The binder covered one face of a four-helix bundle protein from the Bacteroidota/Chlorobiota group: a stretch of its C-terminal helix and the neighbouring N-terminal residues. Small and aromatic side chains lay along this surface, with charged ones at its edges.

Target sequence: MNSFEDLEVWKHCRLYRIAIRETLKTFPREEKYLLIDQLARCSRSVTANIAEGHGRFHYADNLKFCRNARGSLNETLDHLICANDENIITTEKLNELRTSYENCFRLLNGYIAYLKTRLDQSKG

Starting binder, a 66-residue minibinder: DSELEEFLKESLEHPPEEAELFRRTLKVLLEKFEEIYGREPTIEDVKEMMRTVTIILRSMRKIRNQ

Co-folded model of the target and the binder:
Amino acid sequence: MNSFEDLEVWKHCRLYRIAIRETLKTFPREEKYLLIDQLARCSRSVTANIAEGHGRFHYADNLKFCRNARGSLNETLDHLICANDENIITTEKLNELRTSYENCFRLLNGYIAYLKTRLDQSKG
Amino acid sequence: DSELEEFLKESLEHPPEEAELFRRTLKVLLEKFEEIYGREPTIEDVKEMMRTVTIILRSMRKIRNQ
């Protein structure tokens, strides 16, 4: 019953992953093994790490995976900026995705702070 | 800012255990703010962090209650 699917951070990162996937459909084919592959991998890594951390018994393990998720989340923005720099996506599309990224980033940092608080309470 | 104070009161009103968890989680987030964002928080940043912590704690309460 305690599915990671109920985590607000996971839900929003899932929506962000989906938005990236839809945007990737418009990328030129020569990016298939470059930006398309990189964005697909790192956007999937965000939700995967959150889910794996949720399945861990110890807050310290969960926290480690969530910090990895934060790293992957930052990679998504870097690749999107790269795509905009190379005129693959418009500045309007970048800003739309940046807004979603920012929401995910706030939630993930909040969740990390929560896990840190719970770890400190457990005297772990 | 009276809006910040009012929001904080609502977030921490009830129950006492959750109020302490709100306070401690927000404190951790505030202490890390400059490291995360490379600048000092504004009043609007604090309001946004409070909304974020509220969302996190509501979600965790739901998961815990099954």

The binder's second and third helices lay against the target's Gly110, Ala113 and Tyr114, with the third reaching on to Asn2, Asp6 and Leu7. All structures and binding effects here were computed, not measured. Each variant was built on the best design so far, the incumbent, and compared with it.

## Variant 1: position 25

The edit put phenylalanine in place of the binder's Thr25, which packed against the target's Ala113 and Tyr114 and hydrogen-bonded to Thr117. Predicted binding after this edit was far weaker. No reliable pose emerged, so the new contacts were unknown, but the ring was probably too large for a spot so close to the target helix.

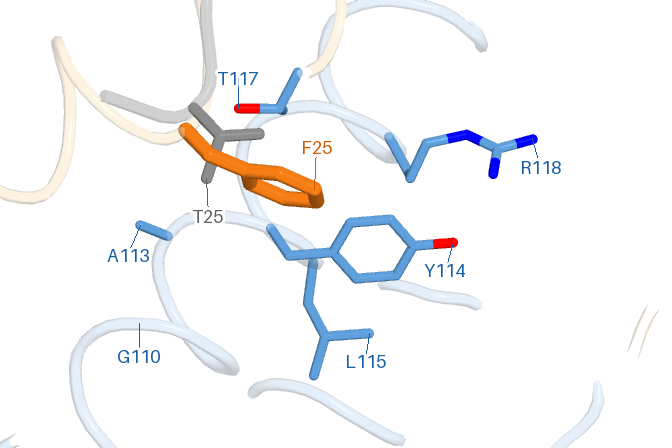
Phenylalanine (orange) in place of Thr25 (gray), overlaid on the earlier design's pose, with target residues including Ala113, Tyr114 and Thr117 in blue. Throughout, dashed lines are the polar contacts of just the one model drawn; some don't hold up in repeat predictions, and the text doesn't count them.

## Variant 2: position 24

Asparagine went in place of the binder's Arg24, which rested on the target's Thr117. Once the edit was made, the predicted interaction was essentially preserved. The shorter side chain only grazed Thr117, suggesting that arginine's contact had contributed little. The starting design remained the incumbent.

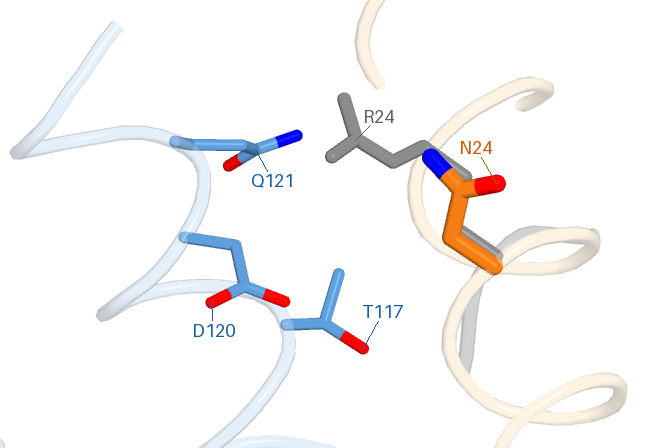
Asparagine in place of Arg24, with the target's Thr117, Asp120 and Gln121.

## Variant 3: positions 15 and 32

This variant had arginine in place of the binder's Pro15, in a loop, and aspartate in place of Lys32, on the second helix. Neither old residue had a steady target contact. Per the model, the pair probably enhanced recognition of the target, and both edits were carried forward.

Asp32 formed a salt bridge with the target's Lys116, while Arg15 stayed out of contact and the binder's Thr25 lost its hydrogen bond to Thr117. Reversing a positive charge near a target lysine was a plausible source of the gain, though neither edit was tested alone.

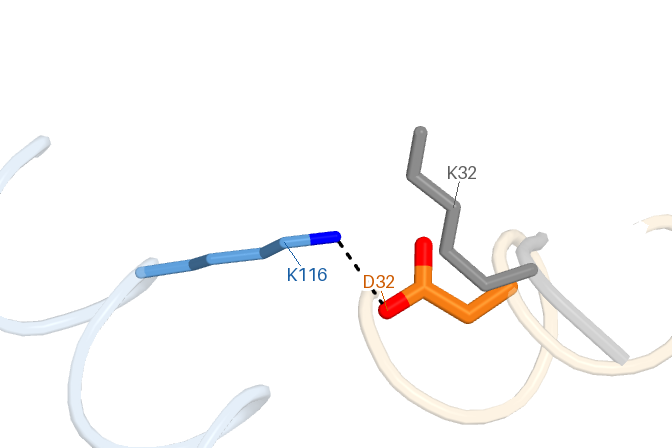
Aspartate in place of Lys32, with the target's Lys116.

## Variant 4: position 28

Isoleucine went in place of the binder's Val28, which packed against the target's Ala113 and Lys116. With this edit, the incumbent was predicted to be roughly matched. Ile28 also reached the target's Thr117, and the binder's Thr25 regained hydrogen bonding to that residue. There was apparently room for an extra carbon, but little reward for it.

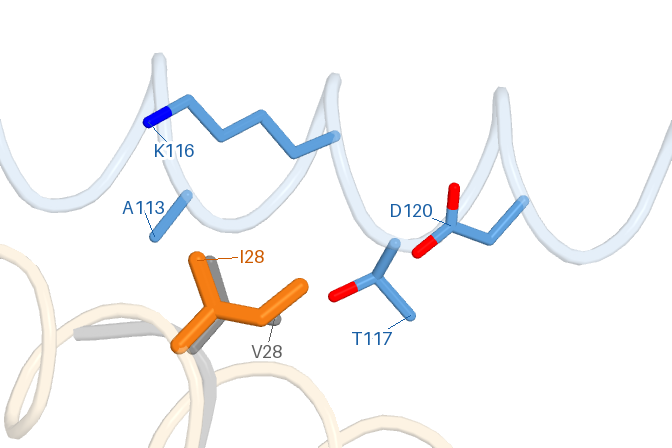
Isoleucine in place of Val28, with the target's Ala113, Lys116, Thr117 and Asp120.

## Variant 5: position 29

The edit put tyrosine in place of the binder's Leu29, which covered the target's Asn109, Gly110 and Ala113. The modelled complex suggested little change in binding. Tyr29 kept those contacts and hydrogen-bonded to the backbone of the target's Arg106. Such a bond can gain little, since its partners must give up bonds to water.

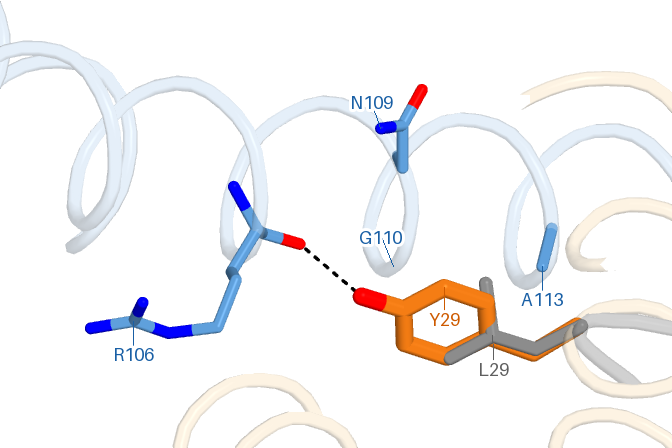
Tyrosine in place of Leu29, with the target's Arg106, Asn109, Gly110 and Ala113.

## Variant 6: positions 32 and 66

Glutamate went in place of both the binder's Asp32, paired with the target's Lys116, and its terminal Gln66, which brushed the target's Asn2. Carrying these edits, the binder was predicted to be much like the incumbent. Glu32 kept the salt bridge and Glu66 made no steady contact. Some nearby packing was lost, but either acid seemed able to serve at position 32.

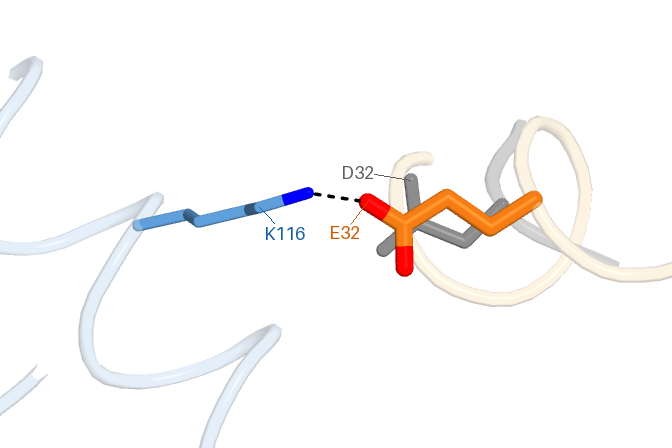
Glutamate in place of Asp32, with the target's Lys116.

## Variant 7: position 24

Asparagine again went in place of the binder's Arg24, which in this incumbent formed a salt bridge with the target's Asp120. Predicted binding after the edit was about the same. Asn24 only skimmed the target's Thr117 and Gln121. The lost bridge lay at the rim, where water probably screened the charges.

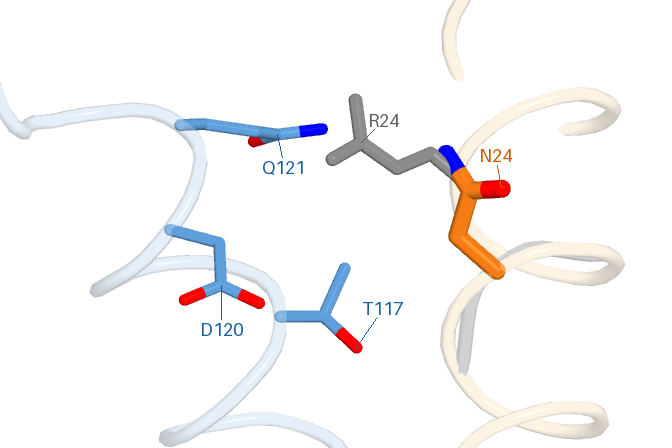
Asparagine in place of Arg24, beside the target's Thr117, Asp120 and Gln121.

## Variant 8: positions 60 and 66

This variant had glutamine in place of the binder's Met60, which lay against the target's Tyr114, and lysine in place of Gln66, which grazed the target's Asn2. Once both edits were made, the modelled interaction held about level. Gln60 still packed on Tyr114 and added a hydrogen bond to it, perhaps offsetting the loss of hydrophobic character. Lys66 merely brushed the target's Asn2 and Asp6.

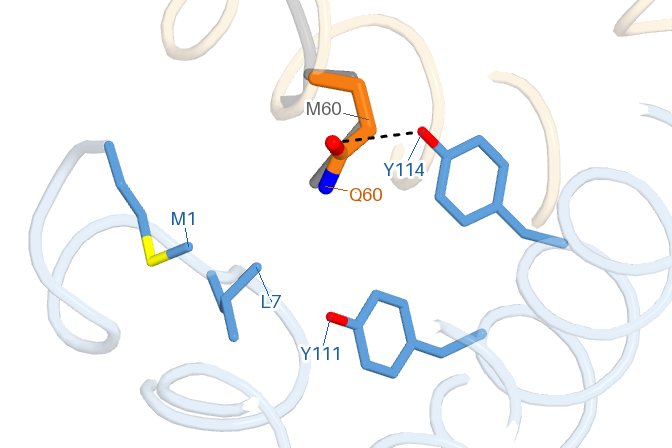
Glutamine in place of Met60, with the target's Met1, Leu7, Tyr111 and Tyr114.

## Variant 9: positions 21 and 37

Glutamate went in place of the binder's Leu21, which packed against the target's Tyr114, Thr117 and Arg118, and glutamine in place of Tyr37, which lay on the target's Phe105. Per the model, these edits probably left recognition intact. Glu21 traded its packing for a salt bridge with Arg118, and Gln37 hardly reached Phe105. The bridge may have compensated, as may a new hydrogen bond from the binder's Arg64 to Tyr114.

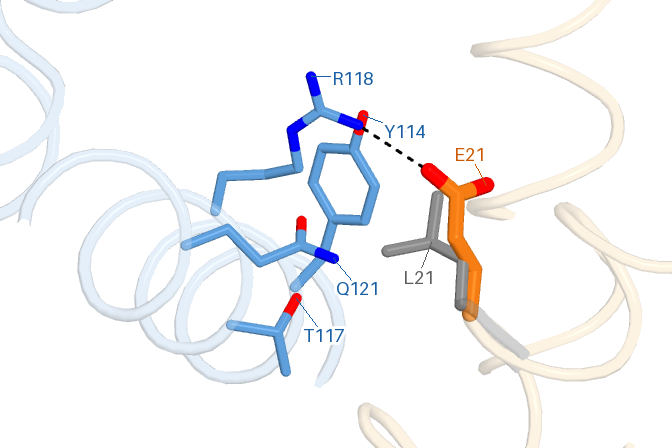
Glutamate in place of Leu21, with the target's Tyr114, Thr117, Arg118 and Gln121.

## Variant 10: positions 21 and 29

The edits put isoleucine in place of the binder's Leu21, on the target's Tyr114, Thr117 and Arg118, and glutamine in place of Leu29, on the target's Asn109, Gly110 and Ala113. The variant was expected to bind about as well as the incumbent. Ile21 retained only Tyr114, and Gln29 only Gly110. Partial packing apparently sufficed at both positions.

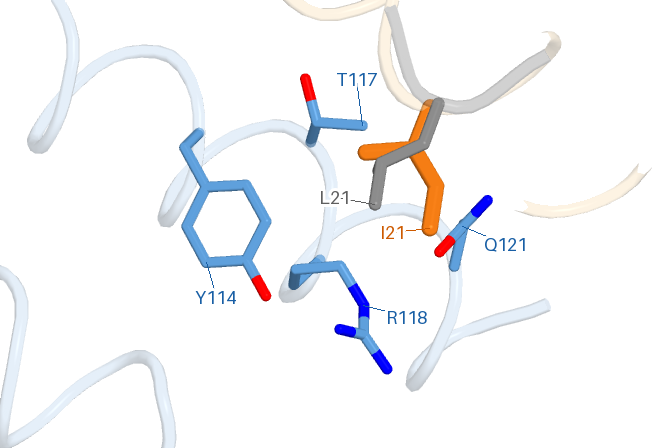
Isoleucine in place of Leu21, with the target's Tyr114, Thr117, Arg118 and Gln121.

## Variant 11: position 36

Leucine went in place of the binder's Ile36, which touched the target's Phe105 and Asn109. The modelled complex suggested no appreciable change in binding. Leu36 kept Asn109 but left Phe105, so the exact shape of this side chain seemed unimportant.

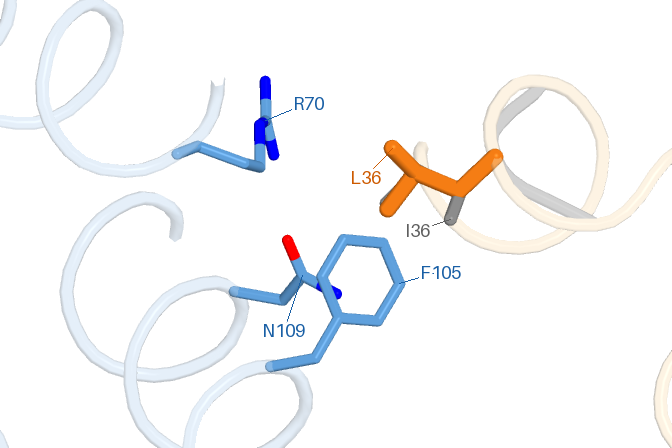
Leucine in place of Ile36, with the target's Arg70, Phe105 and Asn109.

## Variant 12: positions 48 and 66

This variant had glutamine in place of the binder's Glu48, which packed against the target's Arg106 and formed a salt bridge with it, and arginine in place of Gln66, which brushed the target's Asn2. Carrying both, it was predicted to bind much as the incumbent did. Gln48 kept the packing without the bridge, and Arg66 settled on the target's Met1. Either the bridge mattered little or the new contact offset its loss.

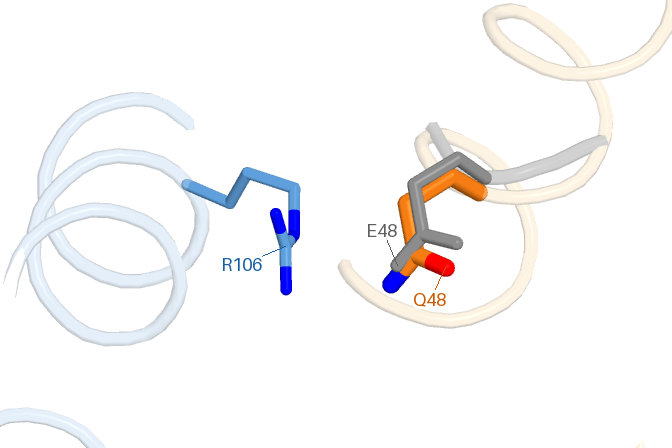
Glutamine in place of Glu48, with the target's Arg106.

## Variant 13: position 52

The edit put valine in place of the binder's Thr52, which packed against the target's Leu107. Predicted binding after this edit was stronger, and the variant became the incumbent.

Val52 kept Leu107 and also packed against the target's Arg106. Valine has nearly threonine's shape, with a methyl where the hydroxyl was. The likely benefit was a nonpolar group better suited to the leucine and to arginine's hydrocarbon stem, with no hydroxyl to strip of water.

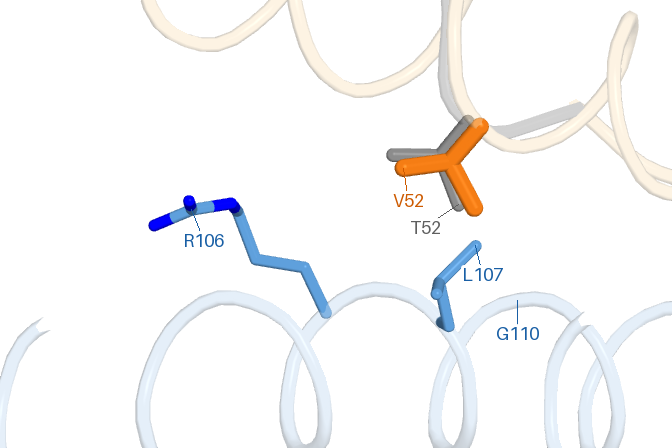
Valine in place of Thr52, with the target's Arg106, Leu107 and Gly110.

## Variant 14: positions 36 and 63

Alanine went in place of the binder's Ile36, now touching the target's Phe105, and threonine in place of Ile63, which packed against the target's Asn2, Asp6 and Leu7. Once these edits were made, the predicted interaction was undermined. Ala36 still met Phe105, whereas Thr63 had no steady contact. That pointed to a lost hold on the target's N-terminus, although the alanine could have contributed.

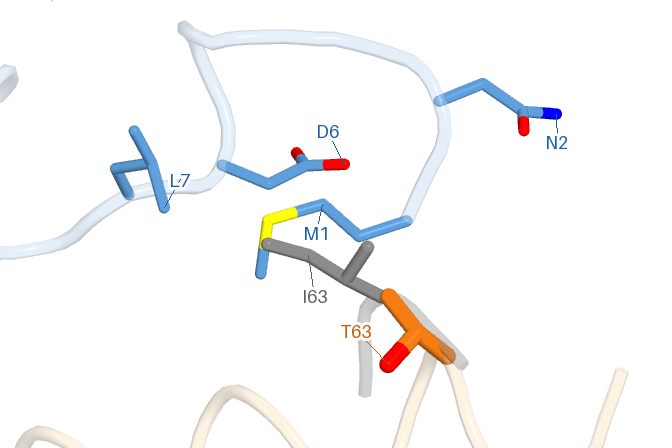
Threonine in place of Ile63, with the target's Met1, Asn2, Asp6 and Leu7.

## Variant 15: position 21

The edit put alanine in place of the binder's Leu21, which lay on the target's Tyr114, Thr117 and Arg118. Per the model, it probably impaired recognition. Ala21 made no steady contact, and new packing elsewhere did not make up the loss. Since isoleucine and glutamate had been tolerated in paired edits, this position seemed to need enough length to reach the target, by packing or by charge.

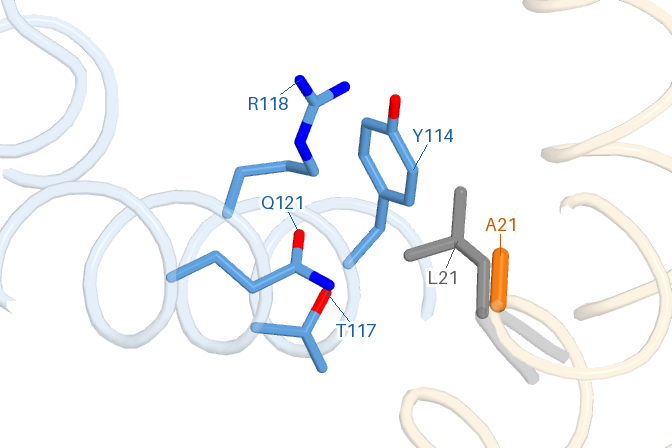
Alanine in place of Leu21, with the target's Tyr114, Thr117, Arg118 and Gln121.

## Variant 16: position 51

Asparagine went in place of the binder's Arg51, which only grazed the target's Asn103. With this edit, the incumbent was predicted to be about equalled. Asn51 had no steady contact, and there had probably been little to lose.

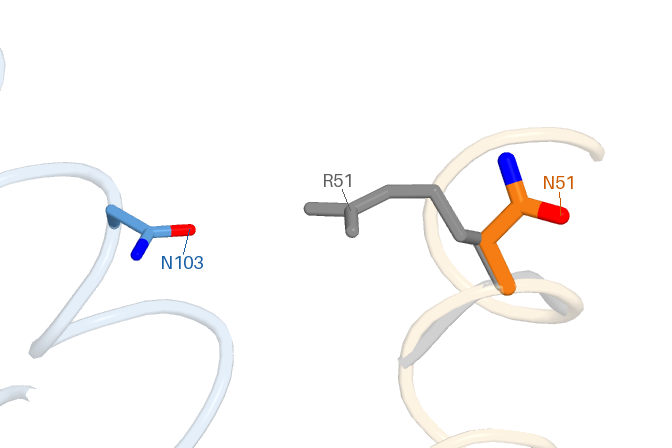
Asparagine in place of Arg51, with the target's Asn103.

## Variant 17: positions 29 and 57

This variant had arginine in place of the binder's Leu29, over the target's Asn109, Gly110 and Ala113, and aspartate in place of Leu57, against the target's Tyr114. The modelled complex suggested much looser binding.

Arg29 kept Asn109 and Ala113 but left Gly110, while Asp57 lost steady contact altogether. The binder's Arg64 hydrogen-bonded to Tyr114 but came near the like charge of the target's Arg118. Putting charges where leucines had packed was probably costly. Position 29 had accepted tyrosine and glutamine, but both are neutral, so either edit could have been responsible.

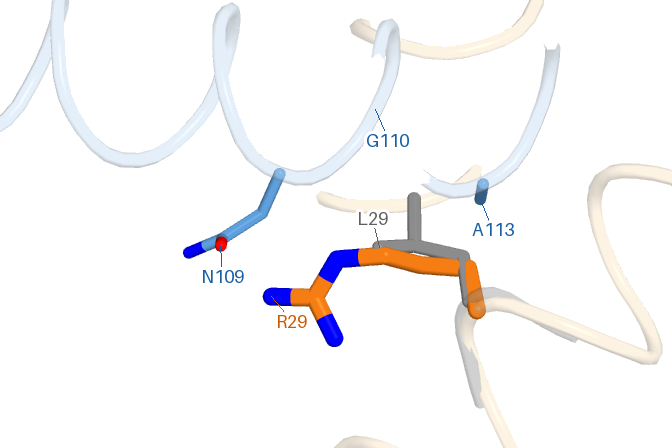
Arginine in place of Leu29, with the target's Asn109, Gly110 and Ala113.

## Variant 18: positions 25 and 63

Isoleucine went in place of the binder's Thr25, on the target's Ala113 and Tyr114, and alanine in place of Ile63, on the target's Asn2, Asp6 and Leu7. Carrying these edits, the design was predicted to be a weaker binder than the incumbent. Ile25 added the target's Thr117 to its contacts, but the binder's Leu21 lost its packing and Ala63 had no steady contact. Crowding at 25, a gap at 63, or both could have explained the result.

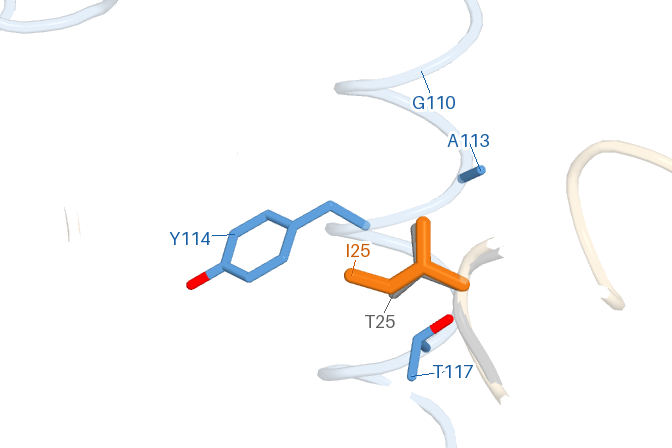
Isoleucine in place of Thr25, with the target's Gly110, Ala113, Tyr114 and Thr117.

## What the target wanted

The best design was variant 13, with arginine in place of Pro15, aspartate in place of Lys32 and valine in place of Thr52. It was predicted to bind far better than the starting design, with a confidently modelled interface.

Final binder: DSELEEFLKESLEHRPEEAELFRRTLKVLLEDFEEIYGREPTIEDVKEMMRVVTIILRSMRKIRNQ

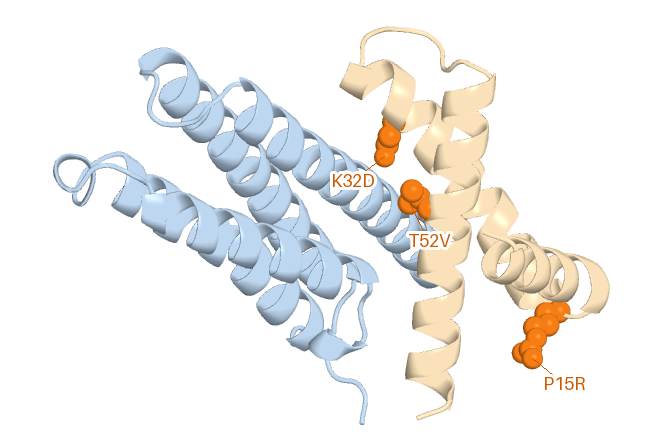
The final complex, with the target in pale blue, the binder in pale orange and the side chains that differed from the start as orange spheres.

The predictions favored a largely nonpolar centre, with binder positions 25, 28, 29, 56, 57 and 60 covering the target's Gly110, Ala113 and Tyr114. They favored valine at 52 against the target's Leu107 and Arg106, a small residue at 25, and a side chain at 21 long enough to reach the target's Tyr114 or Arg118. On the evidence of paired edits, they also favored an acid at 32 facing the target's Lys116 and a sizeable hydrophobe at 63 on its N-terminus. The binder's Ile55 and Ile56 packed throughout most of the work but were never edited, and positions 24, 51 and 66 appeared permissive.

The changes to avoid, by these predictions, were a bulky ring at 25, alanine at 21, charges at 29 and 57 together, and probably any shortening of the side chain at 63.